# Mutational analysis of a minibinder against DrkC

The target was the DrkC protein of Symbiodinium.

Target sequence: MADSTVADLPAARAEMPMGLYHASARADELCFFSNETRNAVFKYDGTTLFGTYSVEGSCVKVRWHRKVYTKIGRTTKEIKEDIDMQEEMTVEENGYAARFRDAVYRHQRLTGWKDD

Starting minibinder sequence: PKYSALANFKKKGYLDIFVIVISPDEKKAKKAAEKILKELAKKFGADIDDPDSELTEHRFENRVFLFLKAKKFDKEKVKKGKAFYNEGDYDLN

Predicted starting complex, target first:
Amino acid sequence: MADSTVADLPAARAEMPMGLYHASARADELCFFSNETRNAVFKYDGTTLFGTYSVEGSCVKVRWHRKVYTKIGRTTKEIKEDIDMQEEMTVEENGYAARFRDAVYRHQRLTGWKDD
Amino acid sequence: PKYSALANFKKKGYLDIFVIVISPDEKKAKKAAEKILKELAKKFGADIDDPDSELTEHRFENRVFLFLKAKKFDKEKVKKGKAFYNEGDYDLN
Repeated sequence: MADSTVADLPAARAEMPMGLYHASARADELCFFSNETRNAVFKYDGTTLFGTYSVEGSCVKVRWHRKVYTKIGRTTKEIKEDIDMQEEMTVEENGYAARFRDAVYRHQRLTGWKDD
Repeated sequence: PKYSALANFKKKGYLDIFVIVISPDEKKAKKAAEKILKELAKKFGADIDDPDSELTEHRFENRVFLFLKAKKFDKEKVKKGKAFYNEGDYDLN
């Protein structure tokens, strides 16, 4: 395609199983909201990052645009910051794992709330 | 509008409920996100208006994100560290 103005790049997305991914022996959580929203959430050490992601081959590109964390001082308070931070992850195990920040986050089985 | 939602409890003592709605109509997106959050909170025995709960709203582009950290919830409905996930098209009728 000579004109790569948008559709071509998004059309190269590989599917990742949506849901929660956990690294062994860590409380950190990586969540991909797949299909329509393409949002990502990363929770670690009292901090939550909110962003969007795209998948191209074995690369997941994430743009974090919101950071929420707790600052402890004379009073405990939640800090909400707009940010612009871009990170990459490597897709492993046929989409069921992501290598991110020197750890491997593996997909966890999910149930839908409509299953009740 | 299109949505994704997840509810998760870990031994850290909070039930986390994430709701994301995408729509070019920001008012519809916010209304849908609030309704979905209320349905999930009710399902898990959480009270959005509880003063110990923390609700974060974030908006960018065509998305509204609601994140509820609920301190009170029905542990029988979320036990065993299970995560609940759903997505689809939310009807605002």

Binding was never measured; all structures and effects described here were computed predictions.

## 1. Ile20Gln + Tyr85Lys

In the starting design, the initial reference, binder Ile20 lay against target Phe33 and Asn39, and binder Tyr85 against target Met18, Phe33 and Leu110. The predicted effect was negative. No reliable pose emerged, possibly because both mutations withdrew nonpolar surface from Phe33.

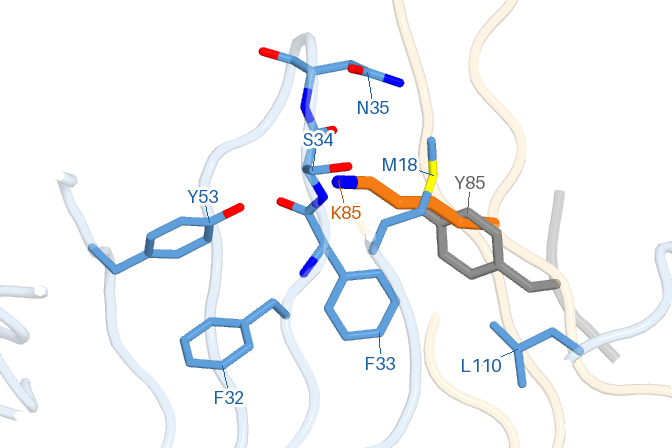
Tyr85Lys overlaid on the reference pose, with the old side chain gray, the new one orange and target residues, including Met18, Phe33 and Leu110, blue. Throughout, dashed lines are the polar contacts of just the one model drawn; the text follows the consensus of the predictions, so the two can differ.

## 2. Asn8Tyr + Phe84Ile

Binder Asn8 touched target Leu20 and hydrogen-bonded to Glu29, while binder Phe84 rested on target Thr111 and Trp113. With a positive predicted effect, this variant became the reference. In a shifted pose, Tyr8 packed against Leu20 and Glu29, and Ile84 kept only Trp113. The tyrosine's broader surface may have helped, although neither mutation was tested alone.

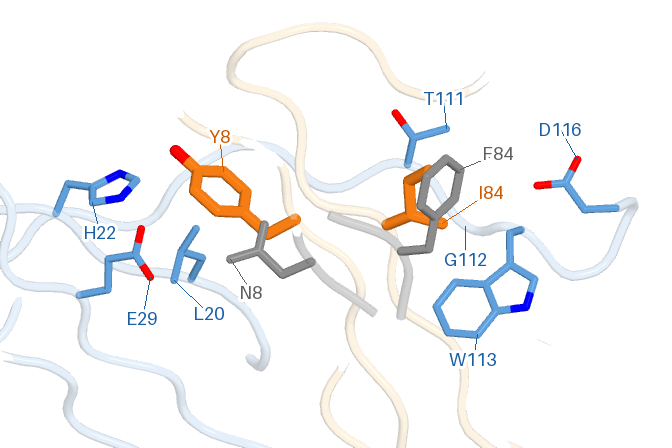
Asn8Tyr + Phe84Ile with target Leu20, Glu29, Thr111 and Trp113.

## 3. Ala83Val + Ile84Phe

Binder loop residue Ala83 shared a backbone hydrogen bond with target Thr111, and neighbouring Ile84 touched target Trp113. The predicted effect was positive, and both mutations were kept. Val83 retained the bond and reached target Leu20 and Leu110, while the restored Phe84 regained Thr111. Either gain in packing could have contributed.

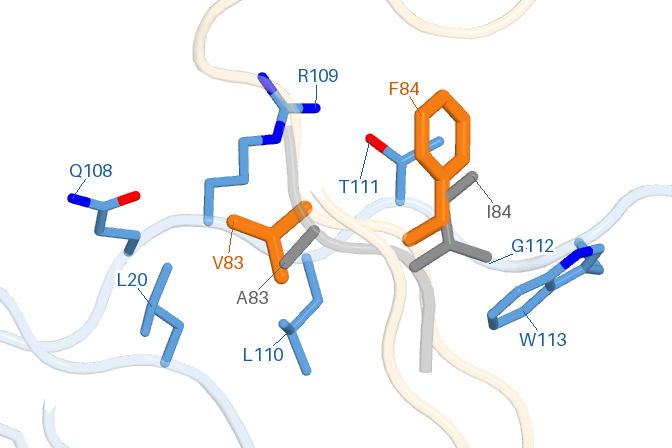
Ala83Val + Ile84Phe with target Leu20, Leu110, Thr111 and Trp113.

## 4. Arg63Ala

Binder Arg63, on strand 4, hydrogen-bonded to target Thr37 and Asn39. Truncating it had a roughly neutral predicted effect, so the reference stood. The pose shifted and Ala63 still touched Thr37, suggesting that these hydrogen bonds brought little net benefit.

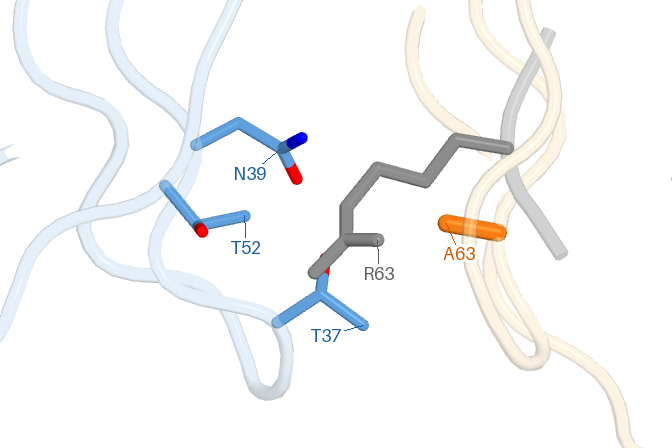
Arg63Ala beside target Thr37, Asn39 and Thr52.

## 5. Phe60Thr

On strand 3, binder Phe60 leaned on target Thr52 and His65. The predicted effect was about neutral, and the mutation was not retained. Thr60 merely grazed target Glu81, so the ring appeared dispensable in this background.

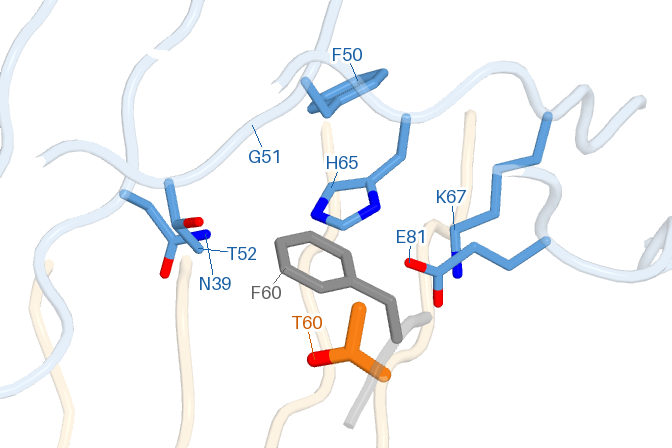
Phe60Thr near target Thr52, His65 and Glu81.

## 6. Tyr8Gln + Thr56Ser

Binder Tyr8 covered target Leu20 and hydrogen-bonded to Glu29; binder Thr56 met target Tyr69. The pair had a negative predicted effect. Ser56 kept its partner, whereas Gln8 scarcely reached either of its own, making loss of the aromatic ring the likelier cause.

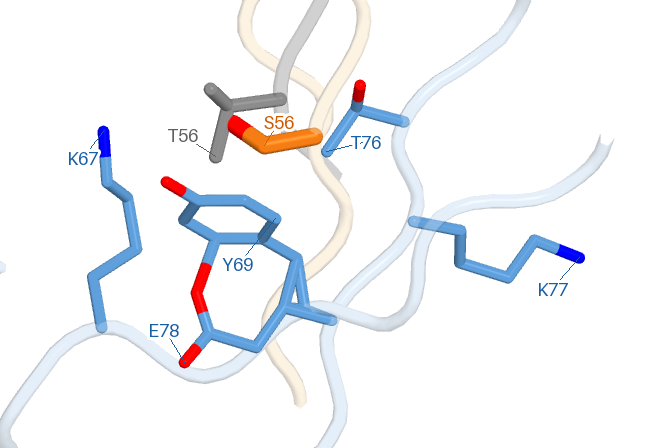
Thr56Ser with target Lys67 and Tyr69.

## 7. Leu6Lys + Lys43Glu

Binder Leu6, on strand 1, sat among target Met18, Gly19, Cys31 and Phe33. From the binder's helix, Lys43 touched target Trp113 and formed a salt bridge with Asp116. The predicted effect was strongly negative, and the binder could not be placed reliably. Burying a charge in a nonpolar patch was probably costly, and Glu43 may also have repelled Asp116.

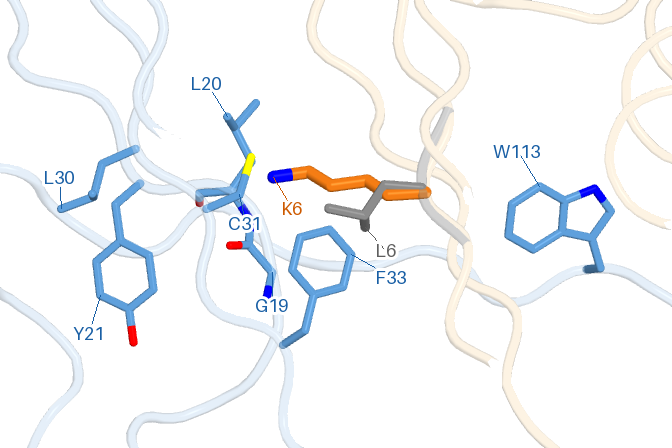
Leu6Lys overlaid on the reference pose, with target Gly19, Cys31 and Phe33.

## 8. Phe18Gln

Binder Phe18, on strand 2, contacted target Phe33, Val41, Lys43 and Phe50. Its replacement had a positive predicted effect and was carried forward. Gln18 kept only Phe33, but binder Phe67 gained target Val41, binder Tyr85 gained Phe33, and binder Lys10 paired with target Glu29. A slimmer, more flexible side chain may have let its neighbours settle closer.

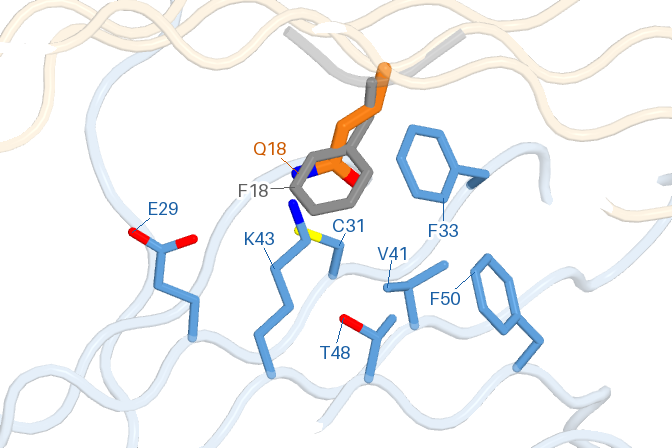
Phe18Gln among target Phe33, Val41, Lys43 and Phe50.

## 9. Ala7Asp + Arg59Lys

Binder Ala7 touched target Trp113, and the backbone of binder Arg59 hydrogen-bonded to target Arg66. A large negative effect was predicted, with no dependable pose. Since lysine preserves both charge and backbone, the likelier cause was a carboxylate placed against the tryptophan ring.

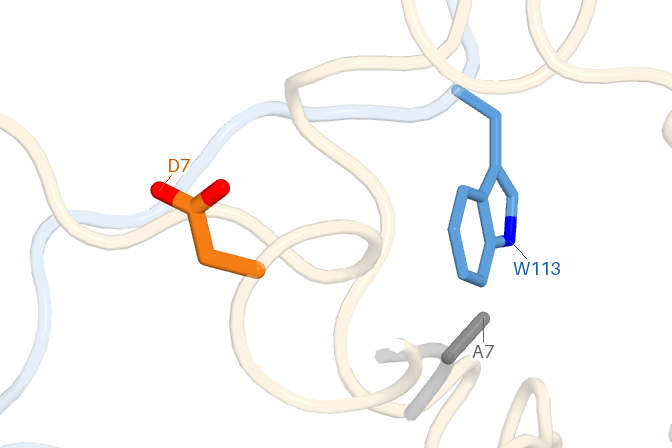
Ala7Asp overlaid on the reference pose, beside target Trp113.

## 10. Lys10Asn + Tyr85Arg

Binder Lys10 formed a salt bridge with target Glu29. Binder Tyr85, on strand 5, packed against target Met18, Phe33 and Leu110 and bonded to the backbones of Ser34 and Thr111. The predicted effect was positive, giving a new reference.

Asn10 made only glancing contacts, while Arg85 lay along Met18 and hydrogen-bonded to its backbone, a dual role suited to arginine's long stem and polar tip. The pose shifted, bringing binder Leu6 and Tyr8 onto target Cys31 and drawing binder Val83 and Phe84 off Thr111. Closer packing of strand 1 may have outweighed those losses, but the two mutations' contributions could not be separated.

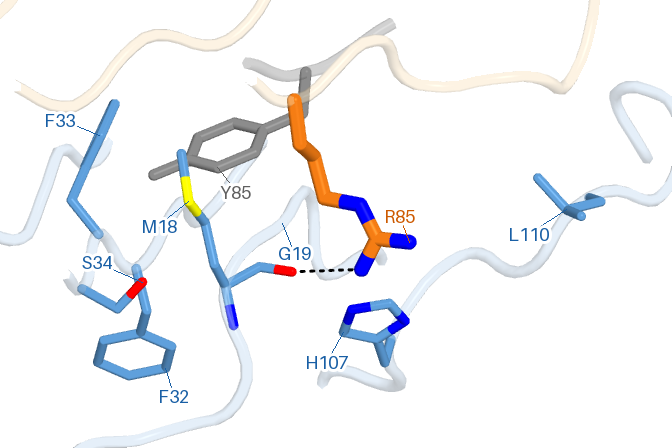
Tyr85Arg with target Met18, Phe33, Ser34 and Leu110.

## 11. Tyr8Gly + Arg85Gln

Binder Tyr8 spanned target Leu20, Glu29 and Cys31, and binder Arg85 held target Met18. Mutating both gave a strongly negative predicted effect. The complex could not be modelled with confidence. Glycine removed the ring and may have weakened the strand, while glutamine was perhaps too short to replace arginine.

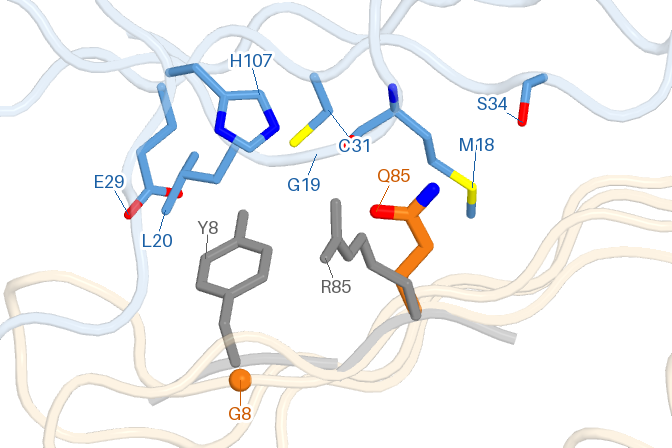
Tyr8Gly + Arg85Gln overlaid on the reference pose, with target Met18, Leu20, Glu29 and Cys31.

## 12. Ile20Asp + Gly81Tyr

Binder Ile20 rested on target Phe33 and Asn39, and the backbone of binder Gly81 bonded to target Gln108. Here the predicted effect was markedly negative. Asp20 kept its partners and added hydrogen bonds to target Thr37 and Asn39, whereas Tyr81 lost the Gln108 bond and only brushed target Thr111. The new bonds may not have repaid the cost of stripping water from a charge beside Phe33, though the loop mutation could also have mattered.

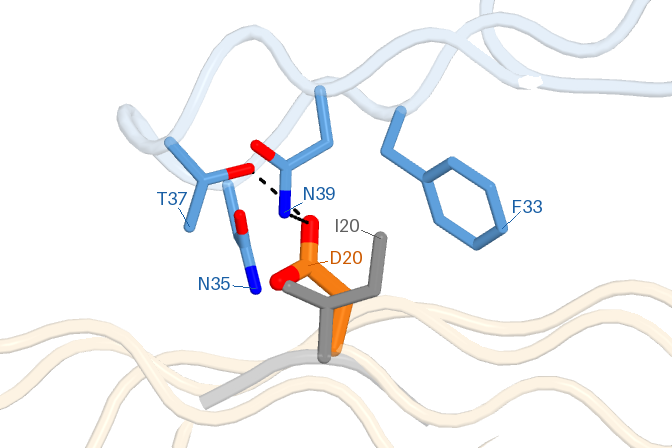
Ile20Asp against target Phe33, Thr37 and Asn39.

## 13. Lys2Glu + Glu87Arg

Binder Lys2 formed a salt bridge with target Glu36, while binder Glu87 hydrogen-bonded to target Ser34 and touched Asn35. Reversing both charges had a large negative predicted effect. The pose moved, Glu2 faced the like charge of Glu36, and Arg87 hardly met Ser34. Repulsion and lost bonds along this target loop plausibly acted together.

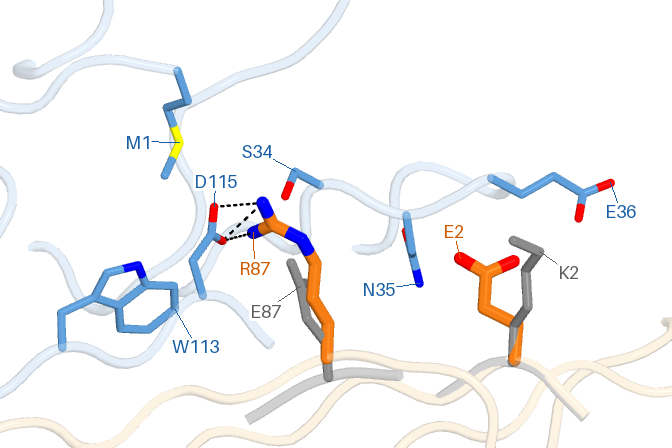
Lys2Glu + Glu87Arg near target Ser34, Asn35 and Glu36, with the reference binder overlaid on the new pose.

## 14. Ala5Tyr + Gly81His

Binder Ala5 only skimmed target Met18 and Phe33, and binder Gly81 made its backbone bond to target Gln108. The predicted effect was essentially neutral, leaving the reference unchanged. Tyr5 remained marginal and His81 had no stable partner, while binder Val83 and Arg85 gained target Leu110. The Gln108 bond therefore seemed replaceable, which pointed towards Asp20 as the main liability in variant 12.

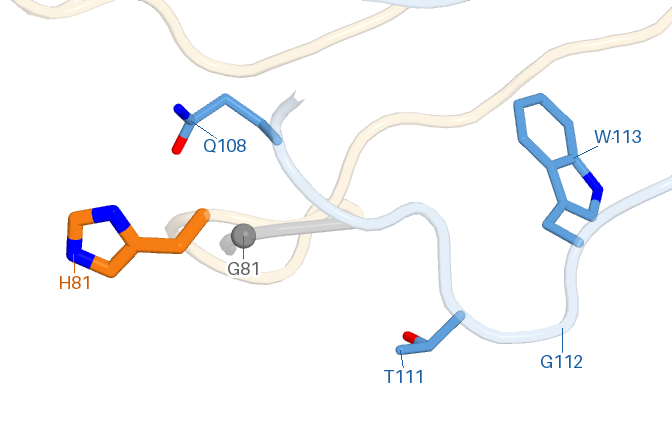
Gly81His with target Gln108, Thr111 and Trp113.

## 15. Ala5Ser + Phe60Leu

Binder Ala5 lay at the fringe of target Met18 and Phe33, and binder Phe60 against target Thr52 and His65. A negative effect was predicted. In the shifted pose, Ser5 stayed peripheral and Leu60 touched target Gly51 and His65. These contacts did not explain the result, particularly as threonine had earlier been tolerated at position 60.

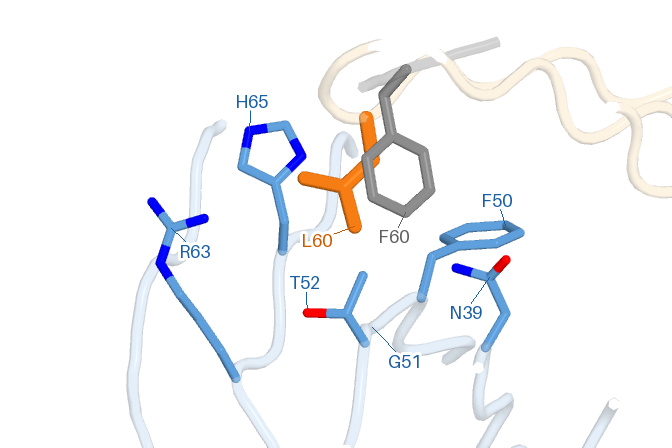
Phe60Leu beside target Gly51, Thr52 and His65.

## 16. Leu6Asn + Phe65Gln

Binder Leu6 occupied the patch formed by target Met18, Gly19, Cys31 and Phe33, and binder Phe65 met target Asn39 and Phe50. The predicted effect was strongly negative, and no credible pose was obtained. The polar amides probably matched these largely nonpolar surfaces poorly, consistent with variant 7.

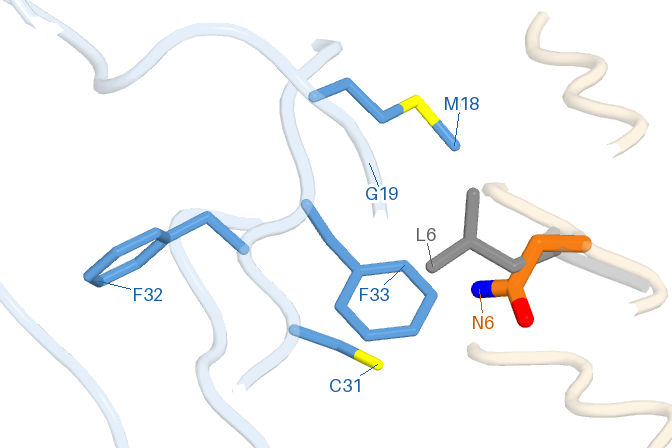
Leu6Asn overlaid on the reference pose, with target Met18, Cys31 and Phe33.

## The final design and what the predictions favored

Variant 10 was the best design overall, carrying Asn8Tyr + Lys10Asn + Phe18Gln + Ala83Val + Tyr85Arg. Relative to the start, the combined predicted effect was strongly positive, and the interface was modelled with confidence.

Final sequence: PKYSALAYFNKKGYLDIQVIVISPDEKKAKKAAEKILKELAKKFGADIDDPDSELTEHRFENRVFLFLKAKKFDKEKVKKGKVFRNEGDYDLN

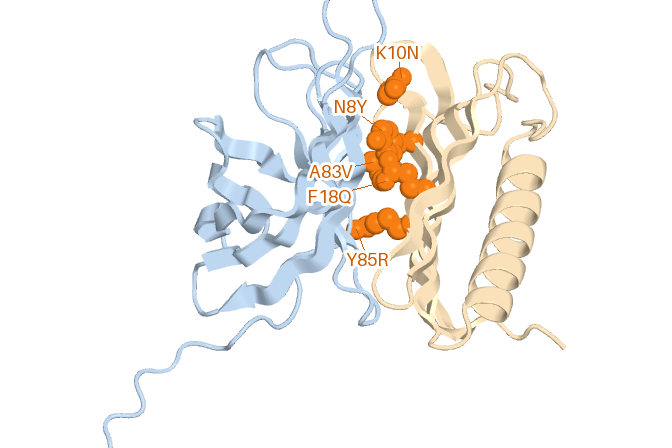
The whole final complex, with the target pale blue, the binder pale orange and side chains differing from the start as orange spheres.

The predictions favored nonpolar cover for target Met18, Leu20, Cys31 and Phe33, supplied by aliphatic side chains at binder positions 6, 20 and 83 and tyrosine at 8. Binder Phe65 and Phe67 extended this cover to target Phe50. More bulk was not always preferred, since glutamine outperformed phenylalanine at binder position 18, the only gain traced to a single mutation.

Around this core, the favored design matched binder Lys2 to target Glu36, binder Glu87 to target Ser34, and binder Arg85, introduced with Asn10, to the backbone of target Met18. Binder positions 5, 60, 63 and 81 each tolerated at least one substitution.

Although the evidence came from paired mutations, the predictions argued against polar or charged residues at binder positions 6 and 20, aspartate at 7, loss of the ring at 8, and charge reversal at 2 and 87.